# Shaping a Minibinder for a Rap1a Domain Protein

The target is a Rap1a immunity protein domain-containing protein from Rhizobiales bacterium GAS191, possibly just one domain of it. Its binding site spans helices and loops that mix hydrophobic and charged side chains.

Target sequence: MKKALCAFFCLALASPIAAAQDIHSANYLLEGCRIVASGATPPDGQMFRATMCMGKLEAVVFFASSIDTPNRSCPPRGVPDSQVAKVVVAYLDQNPARLHQVFLGLAYEAVAKAWPCPAQ

Starting binder, 78 residues: MSKKAIKKMRKMLEEGDPDGGKDASELGAKNPDYVPVVRIFGKLEASIELKEKLEKEGNKKDAKKVDKLVKKLEKILE

The predicted pose of the binder on its target:
Amino acid sequence: MKKALCAFFCLALASPIAAAQDIHSANYLLEGCRIVASGATPPDGQMFRATMCMGKLEAVVFFASSIDTPNRSCPPRGVPDSQVAKVVVAYLDQNPARLHQVFLGLAYEAVAKAWPCPAQ
Amino acid sequence: MSKKAIKKMRKMLEEGDPDGGKDASELGAKNPDYVPVVRIFGKLEASIELKEKLEKEGNKKDAKKVDKLVKKLEKILE
Repeated sequence: MKKALCAFFCLALASPIAAAQDIHSANYLLEGCRIVASGATPPDGQMFRATMCMGKLEAVVFFASSIDTPNRSCPPRGVPDSQVAKVVVAYLDQNPARLHQVFLGLAYEAVAKAWPCPAQ
Repeated sequence: MSKKAIKKMRKMLEEGDPDGGKDASELGAKNPDYVPVVRIFGKLEASIELKEKLEKEGNKKDAKKVDKLVKKLEKILE
């Protein structure tokens, strides 16, 4: 299913045949992150994306201030997962042209914009 | 944690999600341990992506720092 079937699918672009989604993209994860942002229990159809988003955002926060990158960030200690998700969702909603990009990169940008580290 | 659930998650990370995560969500509804497993996979996958990015950028020092978490998470998922 992940092979070069693009030519066949191009002929059937209006087809109901679903292609595999890139689970690393912001397009894939945004819906799950909206659920994390809301604090609600995920519906069955969204449990994987919501839980995957939660895990990825935990990694973002875990390394936020401890690696030397342009997107280094200083989130508040004990910041809830739902608050981090709110920050990331707002950023993604403001950048729809970039949703095909890797989620993790956009998440780091969002957190760094929301919580810049003190100058020094 | 179920070895079958872990194997399915690794396959989805490698091949993508052909059904929007429906099979994984149904496993979660039947297995209370599934949600913690998926959360750990999310953290692990993001940590691997970060490590690879840092290595590609030549930042070996921080890549090693990230690798410590990667190895800890992989051990949990054995």

All complexes described here are computed, so contacts and binding outcomes are predictions rather than measurements. Each candidate adds two mutations to the best binder so far, the incumbent, and is compared with it.

## Candidate 1: G28N and K43L

G28N with K43L is flagged for a predicted loss of affinity. In binder helix 3, K43 lies against target G55 and A59, whereas leucine keeps only A59. Binder loop position 28 makes no lasting contact either way. Contacts with target Q21 and I23 also disappear, so the cost may extend beyond the mutated sites. The starting design remains the incumbent.

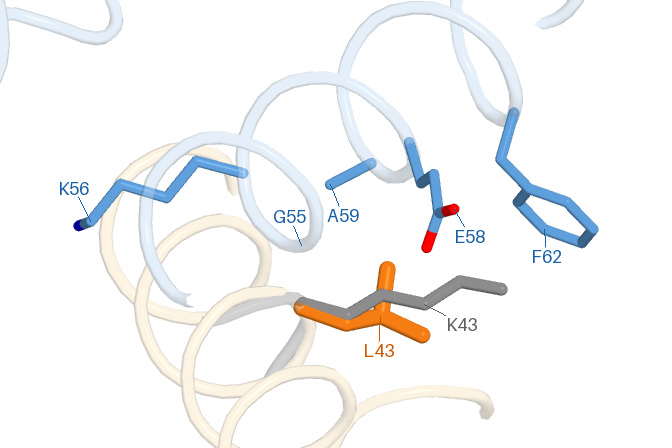
K43L near target G55, E58 and A59, with the old side chain gray, the new one orange and target residues blue. The close-ups each come from a single predicted structure, whose polar contacts are dashed; a bond that most other predictions lack is treated as absent in the text.

## Candidate 2: G42P and K43R

Given G42P and K43R, binding is expected to diminish. Binder P42 settles against target T51 and M52, and R43 forms a salt bridge with target E58. However, the binder loses hydrogen bonds to target Q21 and D44. Proline lacks the amide hydrogen a helix needs, so strain in helix 3 may outweigh the new contacts. Neither mutation is kept.

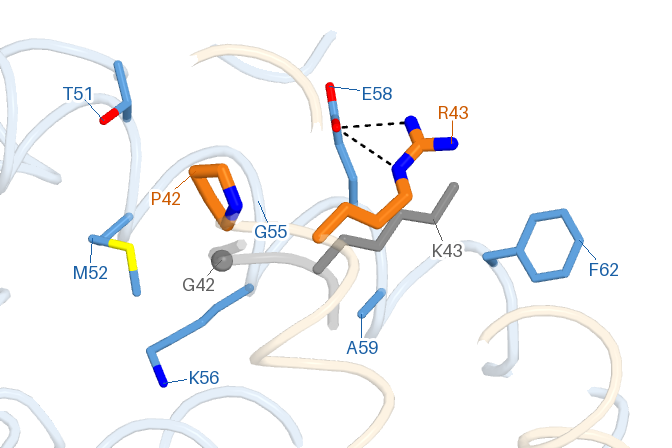
G42P and K43R beside target T51, M52 and E58.

## Candidate 3: E26F and L69Y

E26F with L69Y is predicted to favor binding. In binder helix 4, tyrosine covers target F62 and F63 as leucine does, and its ring may suit these aromatic neighbors better. Binder loop position 26 has no stable contact before or after, but adjacent L27 now reaches target M47 and F48. Binder K43 also gains a salt bridge to target E58, while binder D17 and S25 lose contacts. Either mutation could be responsible, and both pass into the new incumbent.

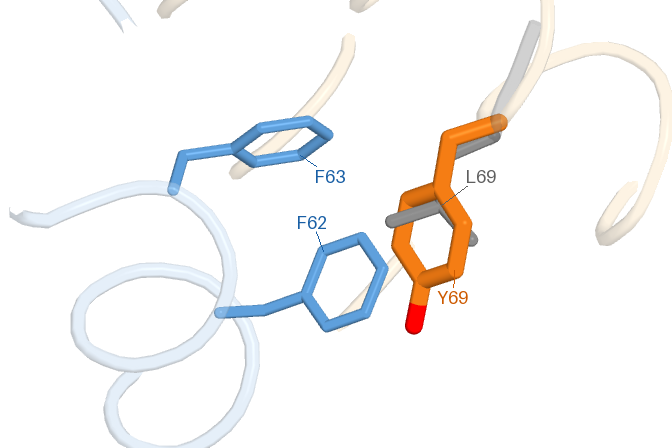
L69Y beside target F62 and F63.

## Candidate 4: E49S and D62F

For E49S with D62F, the predicted outcome is a large loss of affinity. In binder helix 3, the short serine scarcely reaches target L104, on which E49 rests. In helix 4, phenylalanine meets target F63, S66 and I67 but cannot replace the aspartate's hydrogen bond to the target D68 backbone. Binder N59 and K65 lose their hydrogen bonds too, suggesting that added bulk disrupts a polar network. The incumbent stands.

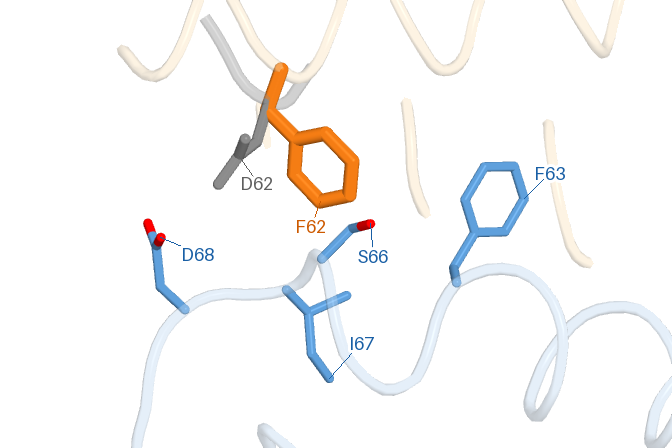
D62F among target F63, S66, I67 and D68.

## Candidate 5: E49N and L54P

When E49N and L54P are modeled, the complex is strongly destabilized. Binder N49 still touches target L104, though it lacks glutamate's charge. Proline gives up most of binder L54's contact with target I67, and the hydrogen bond from binder N59 to target D68 disappears. Distortion of helix 3 is plausible, but its effect cannot be separated from the lost charge. Both mutations are discarded.

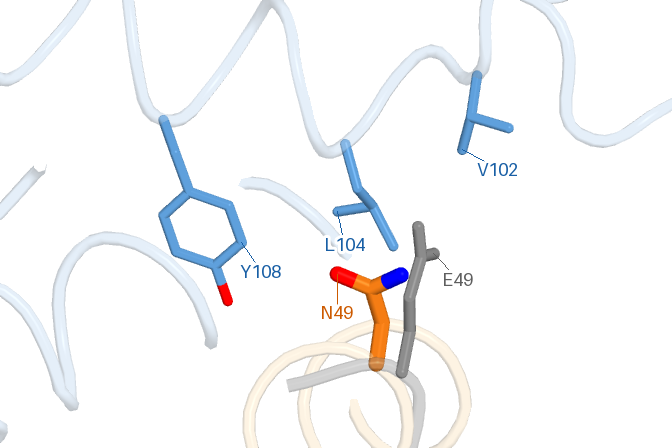
E49N near target V102, L104 and Y108.

## Candidate 6: E45N and D62L

Assessed against the target, the E45N and D62L variant shows a predicted loss in affinity. In binder helix 3, N45 forms hydrogen bonds to target H24 and K56, which E45 only grazes. Binder L62 lies against target S66 and I67, but the bonds from binder positions 59 and 62 to the target D68 backbone vanish. The new polar contacts apparently fail to compensate, and the incumbent stays.

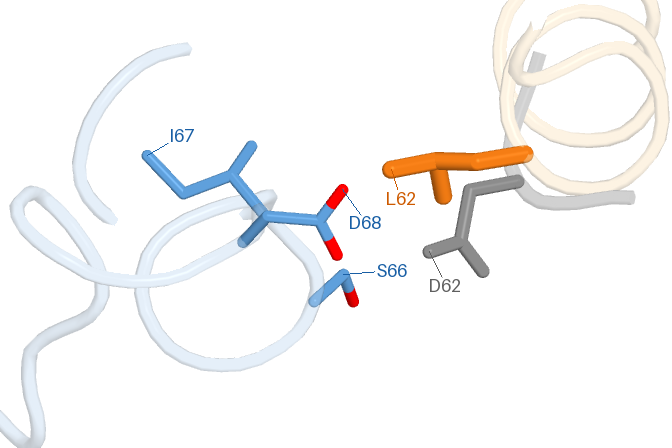
D62L beside target S66, I67 and D68.

## Candidate 7: R39F and Y69S

R39F with Y69S is flagged as making little difference to predicted affinity. In binder helix 3, F39 exchanges arginine's salt bridges to target E58 and D81 for packing across M54, G55 and E58. Binder S69 keeps target F63 but releases F62. The changes may offset each other, or both positions may be tolerant. Neither mutation is adopted.

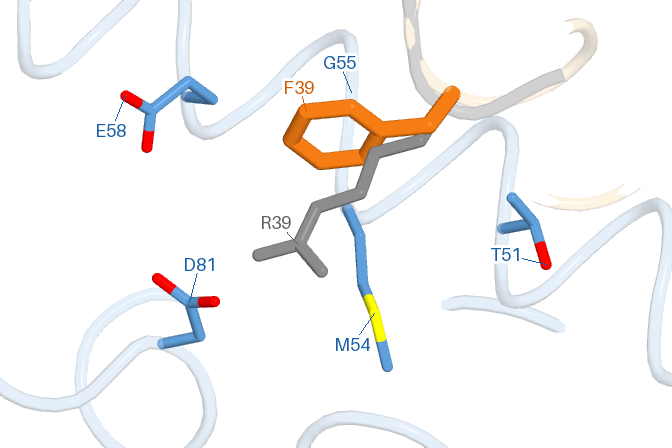
R39F near target M54, G55, E58 and D81.

## Candidate 8: G21S and G28T

With G21S and G28T, the model expects essentially unaltered binding. Position 21 in binder helix 2 has no persistent target contact in either form. In the binder loop, T28 turns a glancing approach to target M47 into packing, apparently with little net benefit. The incumbent keeps both glycines.

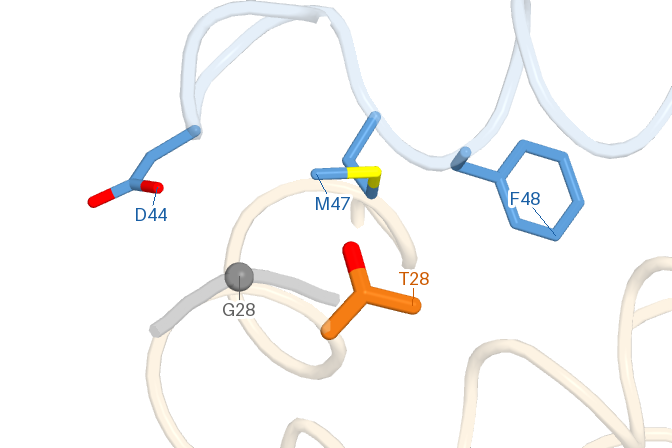
G28T near target D44, M47 and F48.

## Candidate 9: A29N and K43L

A29N with K43L is predicted to be highly unfavorable for binding. Binder loop position 29 loses its backbone hydrogen bond to target D44. Binder L43 fits against target G55, E58 and A59 but cannot form lysine's salt bridge. Both candidates containing K43L fare worse, which suggests that lysine suits this acidic neighborhood, although neither tests the mutation alone. The pair is dropped.

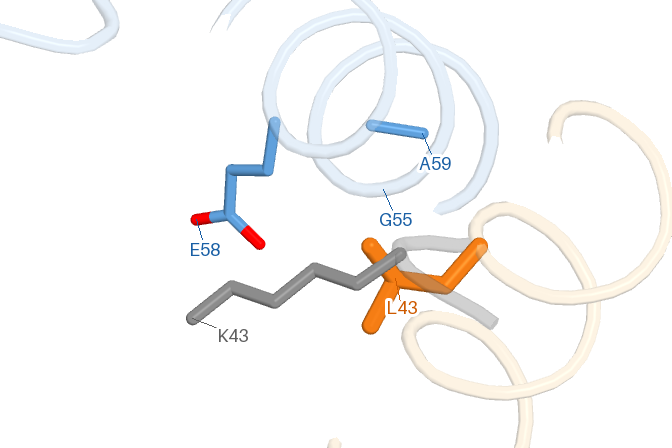
K43L beside target G55, E58 and A59.

## Candidate 10: G20L and L27D

The predicted outcome for G20L with L27D is no appreciable change in affinity. In binder helix 2, L20 gains a hydrophobic contact with target F48. Meanwhile, binder D27 abandons target M47 and F48 and places its negative charge beside target D44. A useful contact and an electrostatic penalty may be canceling. The incumbent is unchanged.

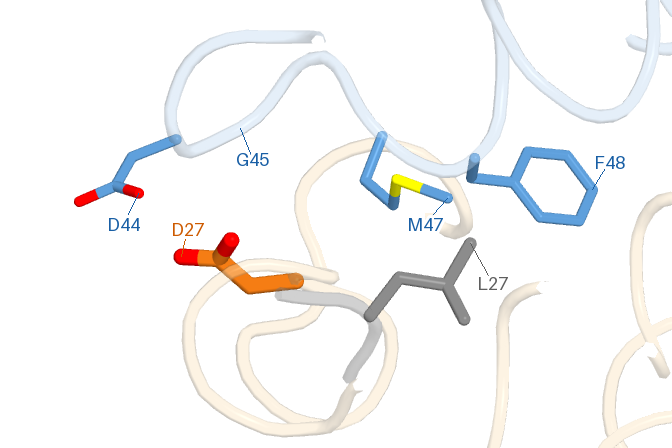
L27D near target D44, M47 and F48.

## Candidate 11: R39M and E45H

Modeling R39M with E45H leaves the complex about as stable as before. Binder M39 lies along target T51, M54 and G55, forgoing the salt bridges, while binder H45 leans on target H24. As in candidate 7, nonpolar packing seems able to substitute for arginine's charge pairing. Neither mutation is carried forward.

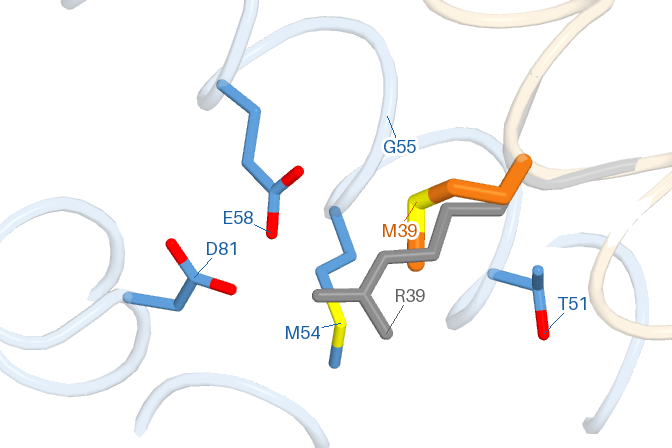
R39M among target T51, M54, G55, E58 and D81.

## Candidate 12: M9Q and A24I

The M9Q and A24I variant shows a computed loss in affinity for the target. In binder helix 1, M9 rests on target F48, which the more polar glutamine hardly touches. Binder loop position 24 has no steady contact in either form, yet nearby L27 loses target M47 and F48. Poorer coverage of this hydrophobic patch is a likely cause, and the incumbent holds.

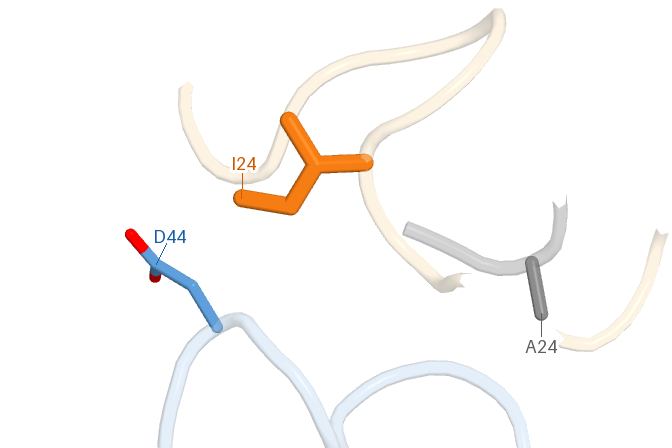
A24I and target D44, with the old binder overlaid on the new pose.

## Candidate 13: G28A and D62K

G28A with D62K is flagged for lower predicted affinity. Binder A28 meets target M47, and binder K62 gains a salt bridge to target D68 and a hydrogen bond to the S66 backbone. However, the bonds to the D68 backbone are lost, as is binder L27's packing. Every replacement tried for D62 sacrifices those bonds, suggesting that aspartate's geometry matters more than opposite charges. The pair is set aside.

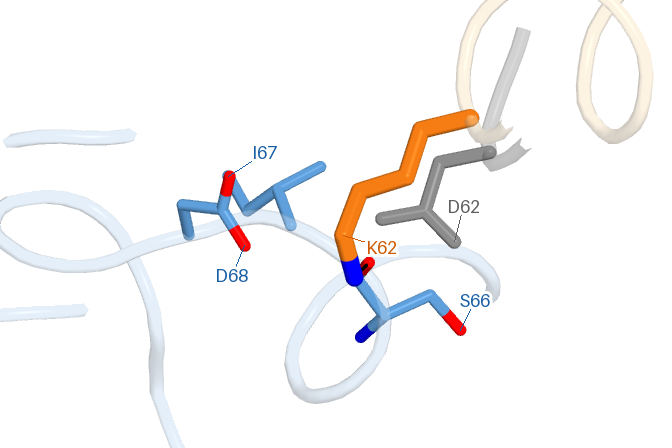
D62K beside target S66, I67 and D68.

## Candidate 14: L50Y and L54I

Given L50Y and L54I, much weaker binding is expected. In binder helix 3, Y50 retains leucine's partners, target F63 and Y108, while I54 loses target I67. Binder K65 also loses its hydrogen bond to target S66. Tyrosine may crowd the surface, and isoleucine's branching near the backbone may limit its reach. Both leucines stay.

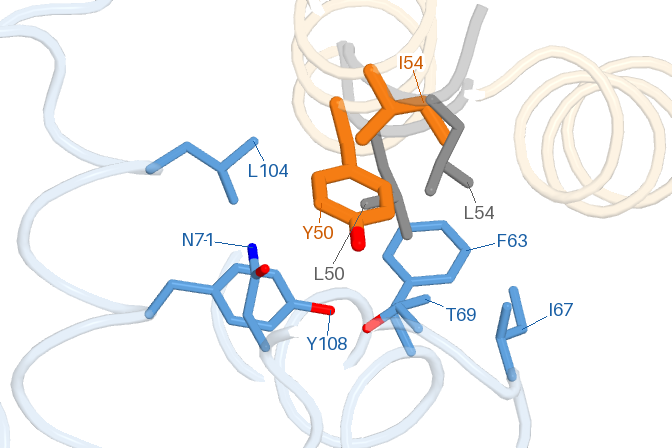
L50Y and L54I near target F63, I67 and Y108.

## Candidate 15: G20L and V35I

G20L with V35I is predicted to be favorable for binding. Unlike glycine, binder L20 engages target F48, and its backbone forms a hydrogen bond with target Y28. In binder helix 3, I35 maintains valine's contact with target M47 using a larger side chain. L27 is retained this time, which fits the cancellation proposed for candidate 10, though V35I may also contribute. Both mutations enter the incumbent.

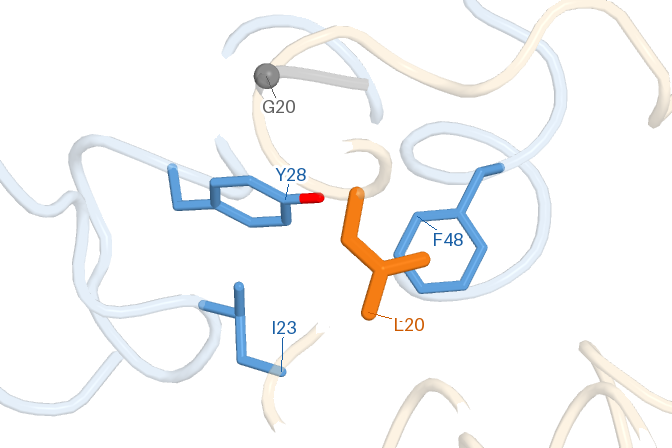
G20L near target I23, Y28 and F48, with the old binder overlaid on the new pose.

## Candidate 16: G28D and I35V

For G28D with I35V, the prediction is a loss of affinity. The restored binder valine only brushes target M47 and T51. Binder D28 makes no stable contact and may be repelled by target D44. Hydrogen bonds to target Y28 and D44 also disappear, so a shifted loop could matter as much as the smaller side chain. The incumbent is retained.

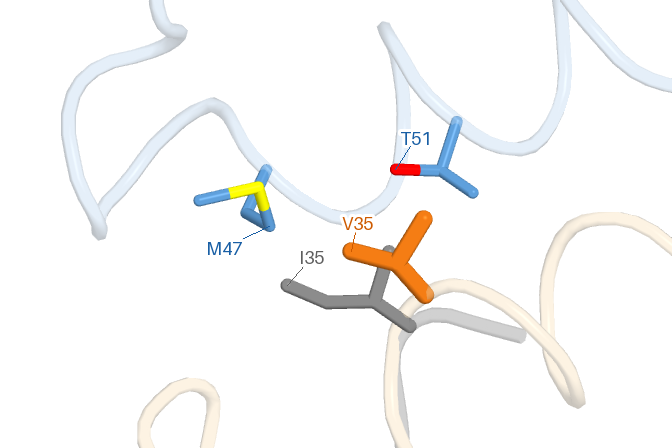
I35V beside target M47 and T51.

## The resulting design

The best design is candidate 15, which carries G20L, E26F, V35I and L69Y. It is predicted to bind far better than the starting design, and its interface is modeled with confidence.

Final sequence: MSKKAIKKMRKMLEEGDPDLGKDASFLGAKNPDYIPVVRIFGKLEASIELKEKLEKEGNKKDAKKVDKYVKKLEKILE

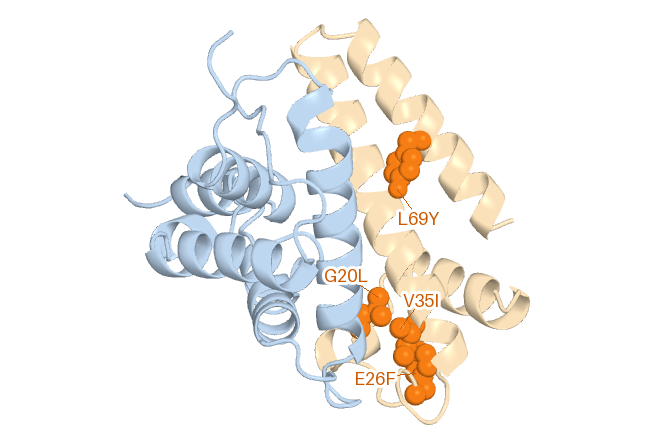
The final complex, with the target pale blue, the binder pale orange and side chains that differ from the start as orange spheres.

## What this target wants from a binder

The predictions favor hydrophobic coverage of two target patches. Around target M47 and F48, the binder supplies nonpolar M9, L20, L27, I35 and V38. Across target F62, F63, I67 and Y108, it supplies aliphatic L50 and V66 and aromatic Y69, although the ring is not shown to be essential.

Between the patches, the preferred design pairs binder K43 with target E58, and binder E45 and E49 with target K56. Binder position 39 appears to accept either arginine or a sizable nonpolar residue. At the edges, the models favor hydrogen bonds from binder N59, D62 and K65 to the target backbone at D68 and S66, and from the binder A29 backbone to target D44.

Because the mutations come in pairs, individual preferences remain inferences. With that caution, the predictions argue against putting proline in binder helix 3, replacing D62, E49 or K43, reshaping the L50 and L54 pair, or introducing polar side chains where the binder covers target F48.